# Nanobody substitutions against a Streptomyces carrier domain-containing protein

Target sequence: MAENLWKEILGNGADLGKGFLENGGDSFRAVLLSSRLYELTGREVEYLDVLEADGAGAIARLLTADVAGS

Starting nanobody (VHH): QVQLVESGGGLVQAGDSLRLSCAASGRTSGLFGAGWFRQALGKEREFVAVIVLKVGVTYYTDSVKGRFTISRDNAKNTVYLQMNSLKPEDTAVYYCARADRLEPEGDGFRFLSDYWGQGTQVTVSS

Modelled complex:
């Protein structure tokens, strides 16, 4: 899910190992990704945390933080 | 249902400013984004600007960057387009739109589950 969403927002050629901004992300696209995460999972992820993501794996970690017992 | 009413259009001179308003009525909760599109005579409708209603993040087409500003007043359920340094090329019918969801499409965005106003004419004379 995190990898598919990363490519949906940043483009199919986006690098999973590069950061959101390095892939051409911006605040608008960060809000879109955050909104899609909420729509799909019910979890609120701040768009500023999406902007800071250093790869698609960071998004996956944001989704699992509460499950890990925070 | 959502009804959108644009206002603020008119005839102005090149270099002038105008401020468009888009008031929403009816069911307004749950909408994600609002934006402005324009259609010049004989041309296809084109994207101008968009704002995410909850957080206020914006995006603009290149030809209006630095000249146009989209903003919102959530208490009034109204979205604005401040148009500065107007050019004859900005002459068009301006439409406001709201949508449940936006998706990236090529270099732009597609509005999904969307609502549109009837349009307001902006004419910029040289």

The site on this Streptomyces carrier domain-containing protein comprised loop residue Asp26 and helical residues Glu8, Ile9, Ser27, Phe28, Arg29, Val31, Leu32, Ser35, Arg36, Glu39 and Tyr47. Numbering is sequential along each chain, rather than by an antibody scheme.

All structures and outcomes here were computed, not measured in an assay. Each step modified the incumbent, the best design so far, and was compared with it. The first incumbent was the starting nanobody, which had no reliably modelled pose.

## Step 1: Phe32Tyr + Val55Ile + Glu105Leu

With one substitution in each CDR, predicted binding was reduced. They added a hydroxyl in CDR1, enlarged a CDR2 side chain and removed a CDR3 charge. No dependable pose emerged, so contacts could not explain the result.

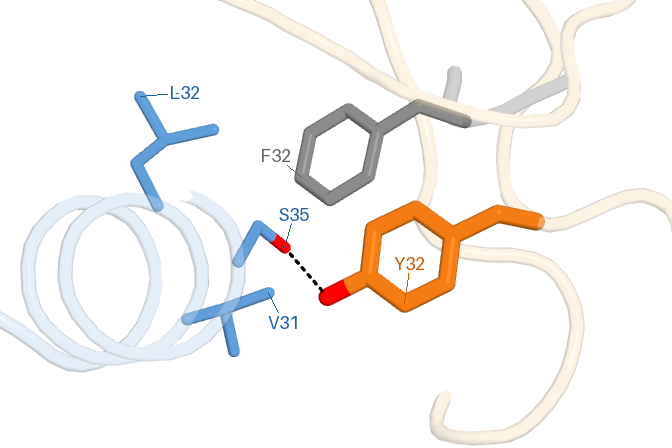
Phe32Tyr near target Val31, Leu32 and Ser35, with the old side chain gray, the new one orange and target residues blue. In every panel, a dashed line is a polar contact in that particular model; only those that persist from model to model count as bonds in the text.

## Step 2: Phe32Leu + Tyr59Trp + Phe109Leu

The modelled interaction got weaker with this trio. Two phenylalanines became smaller leucines and the ring at CDR2 position 59 grew, but the binder's placement remained uncertain.

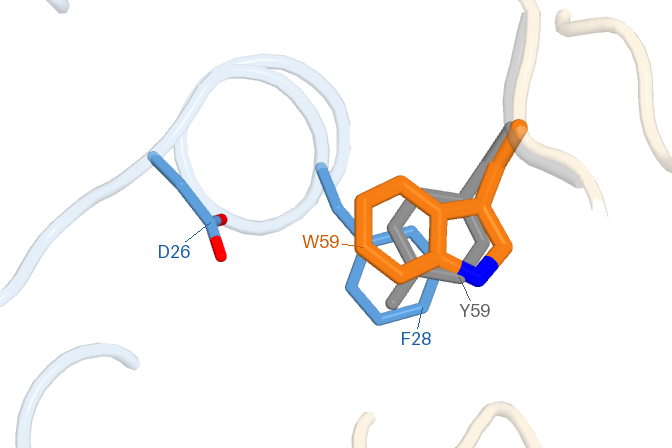
Tyr59Trp with target Asp26 and Phe28, the old binder superimposed on the new pose.

## Step 3: Phe32Leu + Val52Ala + Arg110Leu

Trimming side chains in CDR1 and CDR2 while removing a CDR3 charge reduced predicted binding. Without a trustworthy pose, no single substitution could be blamed.

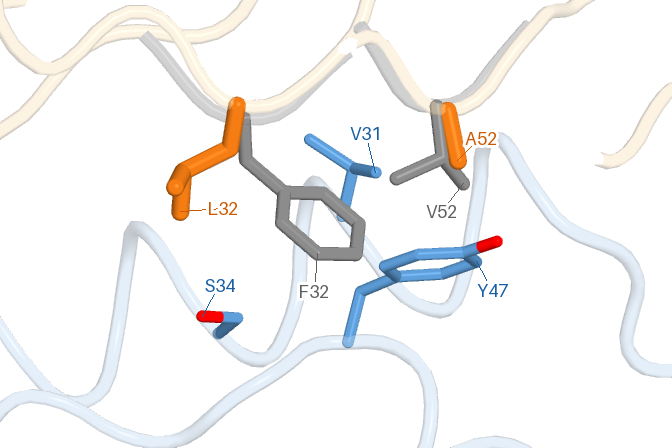
Phe32Leu and Val52Ala with target Val31, Ser34 and Tyr47, the old binder overlaid on the new pose.

## Step 4: Gly108Ser

Serine at CDR3 position 108 left predicted binding essentially unchanged. It made no persistent contact with the target and was not kept.

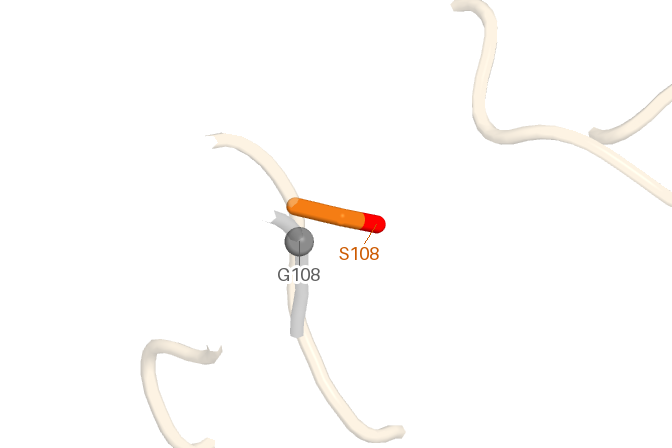
Gly108Ser, with no target residue near enough to draw.

## Step 5: Phe32Glu + Val52Trp + Arg101Lys

Together these weakened the modelled interaction. CDR1 gained an acid, CDR2 gained a bulky ring and CDR3 exchanged one base for another, with the pose still unresolved.

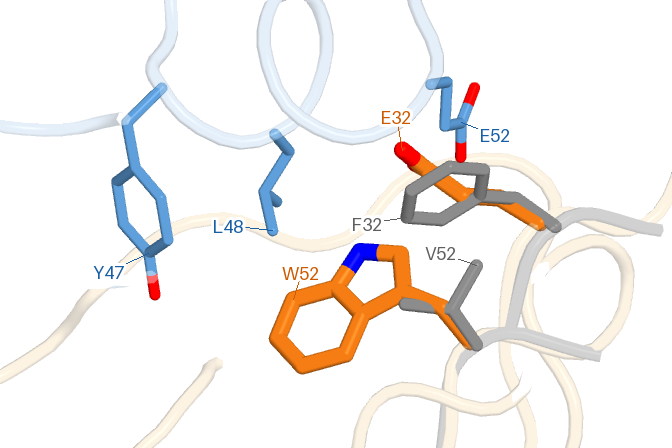
Val52Trp and Phe32Glu with target Tyr47, Leu48 and Glu52, the old binder superimposed on the new pose.

## Step 6: Tyr59Glu + Leu102Tyr + Pro104Gln

Predicted binding fell when these more polar residues entered CDR2 and CDR3. Losing proline may also have loosened CDR3, but there were no reliable contacts to interpret.

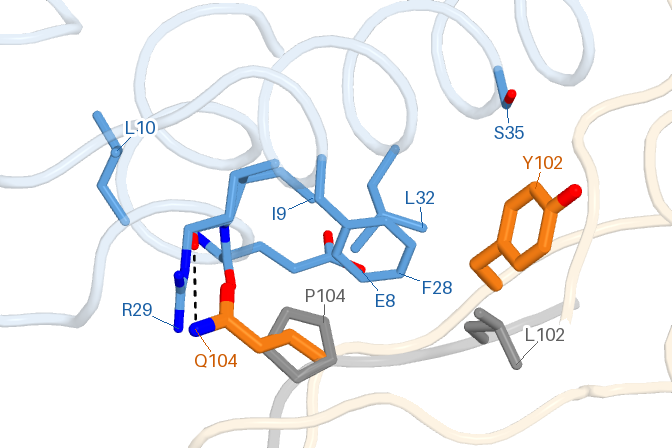
Leu102Tyr and Pro104Gln among target residues including Ile9, Phe28, Arg29 and Leu32.

## Step 7: Phe32Asp + Val57Leu + Phe109Tyr

This combination gave a weaker modelled interaction. An acid in CDR1, a longer side chain in CDR2 and a hydroxyl in CDR3 produced no credible pose, and the starting nanobody remained the incumbent.

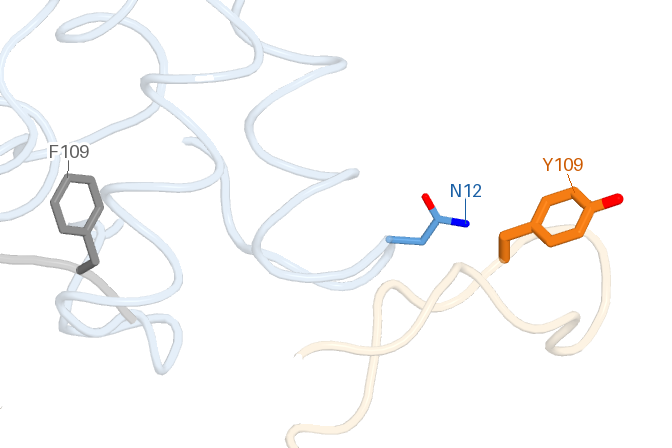
Phe109Tyr near target Asn12, the old binder overlaid on the new pose.

## Step 8: Val52Ala

Alanine at CDR2 position 52 greatly improved predicted binding, and this design became the incumbent. The binder now had a defined pose, with Ala52 against target Phe28. Valine branches close to the backbone, so its two extra methyl groups probably left too little room for that ring. The same substitution had not been enough in step 3, suggesting that its benefit depended on the other residues present.

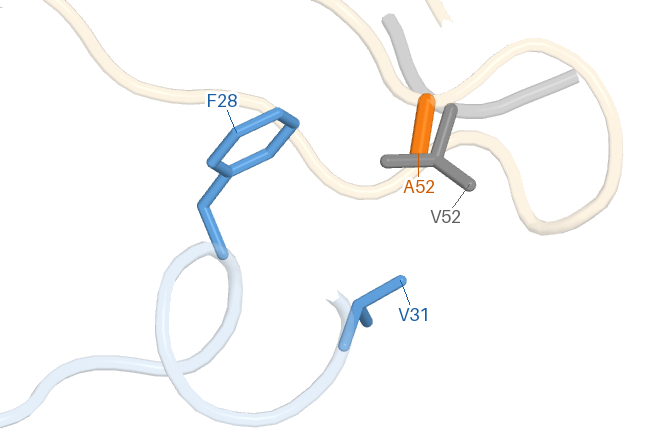
Val52Ala beside target Phe28 and Val31.

## Step 9: Phe32Lys

Lysine at CDR1 position 32 reduced predicted binding. The binder's phenylalanine had rested against target Phe28, Val31, Leu32 and Ser35, whereas lysine formed a salt bridge with target Glu39. An exposed ion pair competes with water, and this one apparently did not compensate for the lost packing on a mostly nonpolar patch.

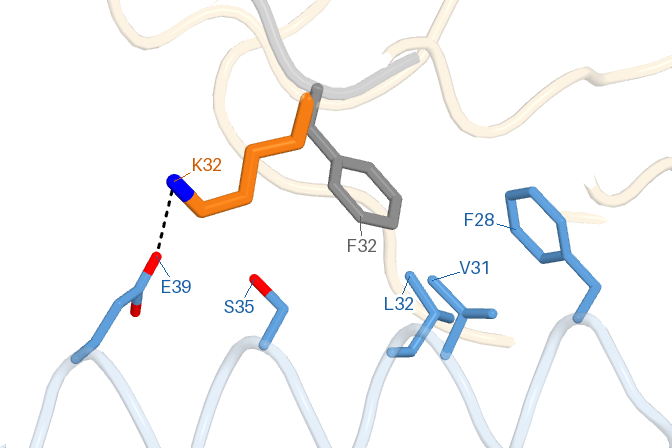
Phe32Lys with target Phe28, Val31, Leu32, Ser35 and Glu39.

## Step 10: Tyr59Phe

Removing the hydroxyl at CDR2 position 59 made no real difference to the modelled interaction. Both rings lay against target Asp26 and Phe28, suggesting that the hydroxyl contributed little. The incumbent kept tyrosine.

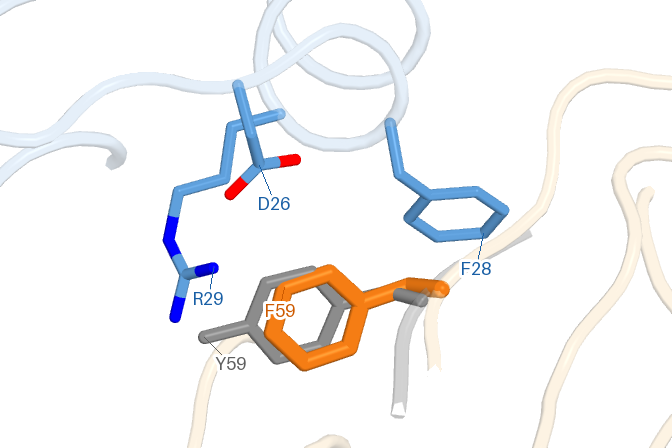
Tyr59Phe beside target Asp26, Phe28 and Arg29.

## Step 11: Asp100Ser + Arg110Leu + Asp114Ala

Predicted binding improved with these three CDR3 substitutions, and all were carried forward. None of the positions touched the target consistently, before or after, so direct contacts did not explain the gain. Removing three charges may have altered the loop's preferred shape, but the individual contributions were not separated.

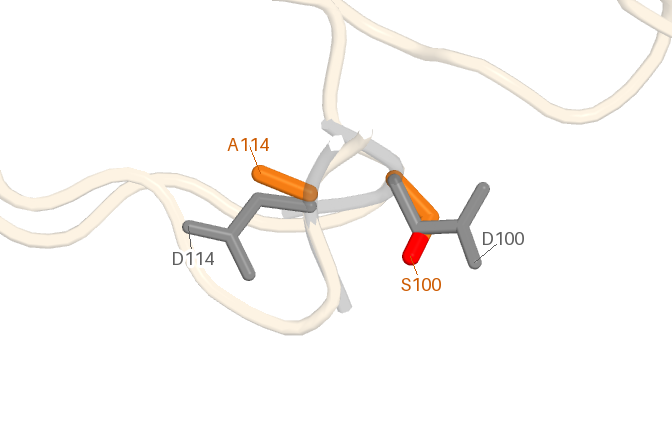
Asp100Ser and Asp114Ala, with no target residue within drawing range.

## Step 12: Phe32His + Pro104Asn + Phe109Leu

The modelled interaction became much weaker with these CDR1 and CDR3 substitutions. Binder His32 held none of phenylalanine's contacts. Binder Pro104 had packed against target Ile9 and Leu32; asparagine instead hydrogen-bonded to the Ile9 backbone and to Arg29, which it also lay against. Binder Phe109 had covered target Phe28, Arg29 and Leu32, but leucine reached only Phe28.

Elsewhere, binder Tyr59 gained contact with target Arg29, binder Ala52 left target Phe28, and the backbone of binder Leu102 lost its hydrogen bond to target Arg36. The new polar contacts seemingly could not replace so much nonpolar packing.

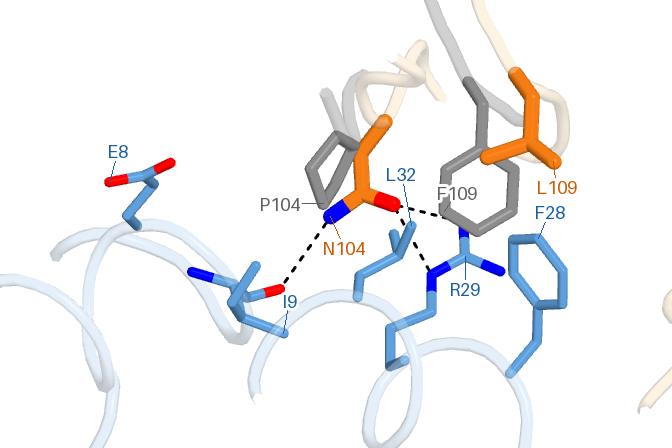
Pro104Asn and Phe109Leu with target Glu8, Ile9, Phe28, Arg29 and Leu32.

## Step 13: Val50Ile

Isoleucine at CDR2 position 50 lowered predicted binding. Both residues touched target Phe28, so the contacts alone gave no explanation. The extra carbon may have crowded an already snug fit around the ring.

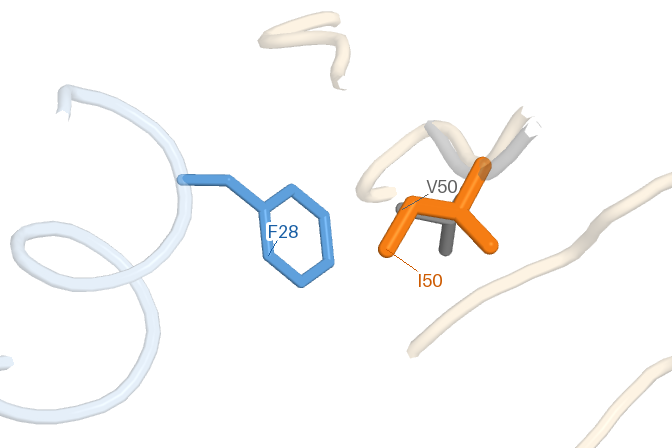
Val50Ile next to target Phe28.

## Step 14: Ala52Val + Ser100Asp + Leu110Arg

Restoring these three starting residues sharply reduced predicted binding. Binder Ala52 had touched target Phe28, while Ser100 and Leu110 had no lasting target contacts; afterwards the whole pose was uncertain. This was consistent with valine obstructing the ring, although the restored CDR3 charges may have contributed.

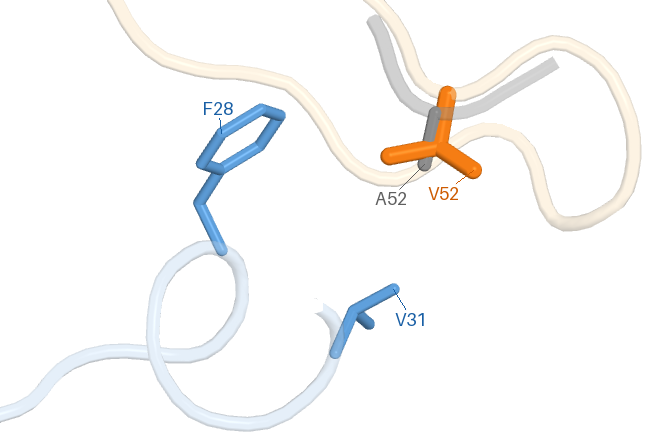
Ala52Val near target Phe28 and Val31.

## Step 15: Leu102Pro + Pro104Arg + Phe109Tyr

These CDR3 substitutions made the modelled interaction far weaker, and no reliable pose remained. Binder Leu102 had packed against target Phe28 and made a backbone hydrogen bond to Arg36, while binder Pro104 and Phe109 had both touched target Leu32. Proline at 102 could have distorted the loop, arginine brought positive charge towards a site containing Arg29 and Arg36, and tyrosine added a hydroxyl that might be costly to bury. Any of these could have mattered.

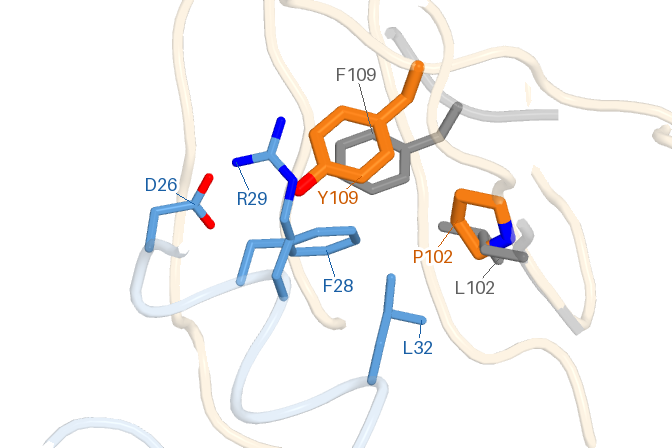
Phe109Tyr and Leu102Pro with target Asp26, Phe28, Arg29 and Leu32.

## Step 16: Phe32Leu + Gly33Ala + Gly108Ser

Two substitutions in CDR1 and one in CDR3 strengthened the modelled interaction, giving a new incumbent. Binder Leu32 kept only target Ser35 of phenylalanine's four partners, but Ala33 reached target Phe28, where glycine had made no stable contact. Binder Gly108 had grazed target Arg29, and serine had no regular partner.

Binder Val55 shifted from target Val31 to Tyr47, and binder Leu102 gained packing against target Leu32 while losing its hydrogen bond to Arg36. The new alanine methyl and smaller leucine may have let the binder seat better around the target's ring, though none of the three was tested alone in this background.

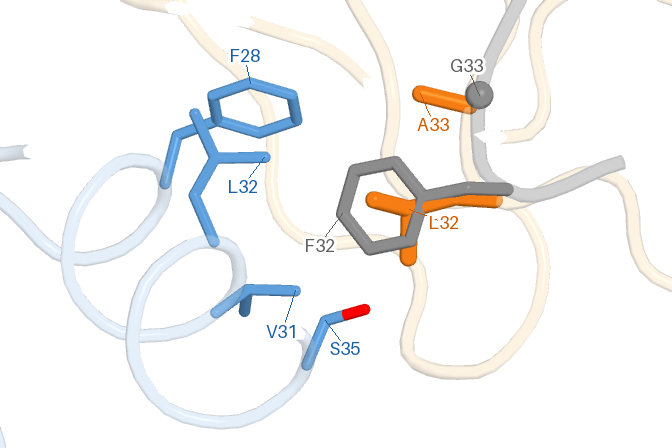
Phe32Leu and Gly33Ala beside target Phe28, Val31, Leu32 and Ser35.

## Step 17: Leu32Phe + Ala52Val + Ser108Gly

Predicted binding dropped steeply when these positions, one per CDR, reverted to their starting residues. Binder Leu32 had touched target Ser35 and binder Ala52 target Phe28, but the variant had no dependable pose. Since Phe32 and Gly108 had both been compatible with a defined pose earlier, Val52 was the likeliest cause, although Phe32 might also have fitted poorly beside Ala33.

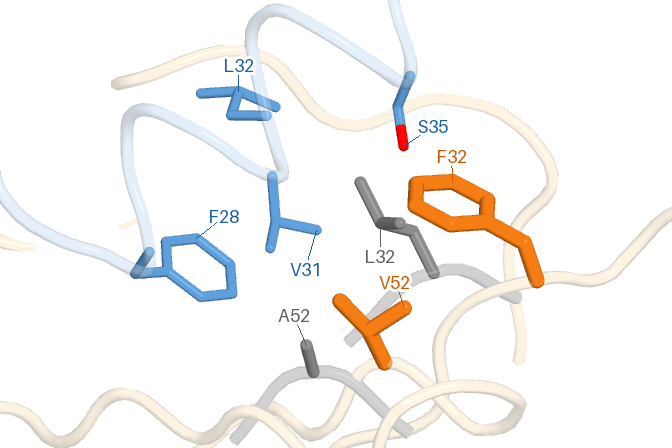
Leu32Phe and Ala52Val with target Phe28, Val31, Leu32 and Ser35.

## Resulting design

The best design overall came from step 16: QVQLVESGGGLVQAGDSLRLSCAASGRTSGLLAAGWFRQALGKEREFVAVIALKVGVTYYTDSVKGRFTISRDNAKNTVYLQMNSLKPEDTAVYYCARASRLEPEGDSFLFLSAYWGQGTQVTVSS

It carried Phe32Leu + Gly33Ala + Val52Ala + Asp100Ser + Gly108Ser + Arg110Leu + Asp114Ala. Predicted binding was greatly improved over the start, and the interface was modelled with moderate confidence.

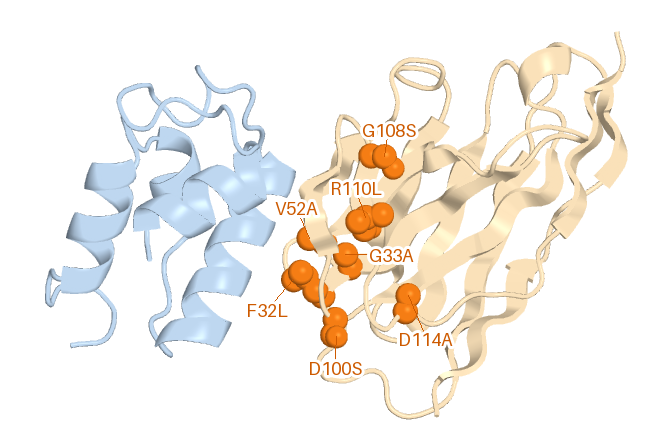
The whole final complex, with the target pale blue, the binder pale orange and side chains differing from the start as orange spheres.

## What this target wants from a binder

The predictions favored a close-fitting, largely nonpolar surface around target Phe28, formed by binder Ala33, Val50, Ala52, Val57, Tyr59, Leu102 and Phe109. Size mattered: alanine was preferred to valine at 52, the clearest single effect, and valine to isoleucine at 50. Either tyrosine or phenylalanine served at 59.

Around that core, the favored design placed binder Leu102, Pro104 and Phe109 over target Leu32, with Pro104 also on Ile9. Binder Val55 and Val57 met target Tyr47, and the backbone of binder Gly106 hydrogen-bonded to target Arg29. Binder position 32 did best with a nonpolar side chain, and uncharged residues at 100, 110 and 114 were favored as a group.

The predictions argued against extra bulk at binder positions 50 and 52, and against trading nonpolar packing for a salt bridge or hydrogen bonds. Two like-charge pairs remained, binder Arg101 near target Arg36 and binder Glu103 near target Glu8, but whether relieving them would help was not tested.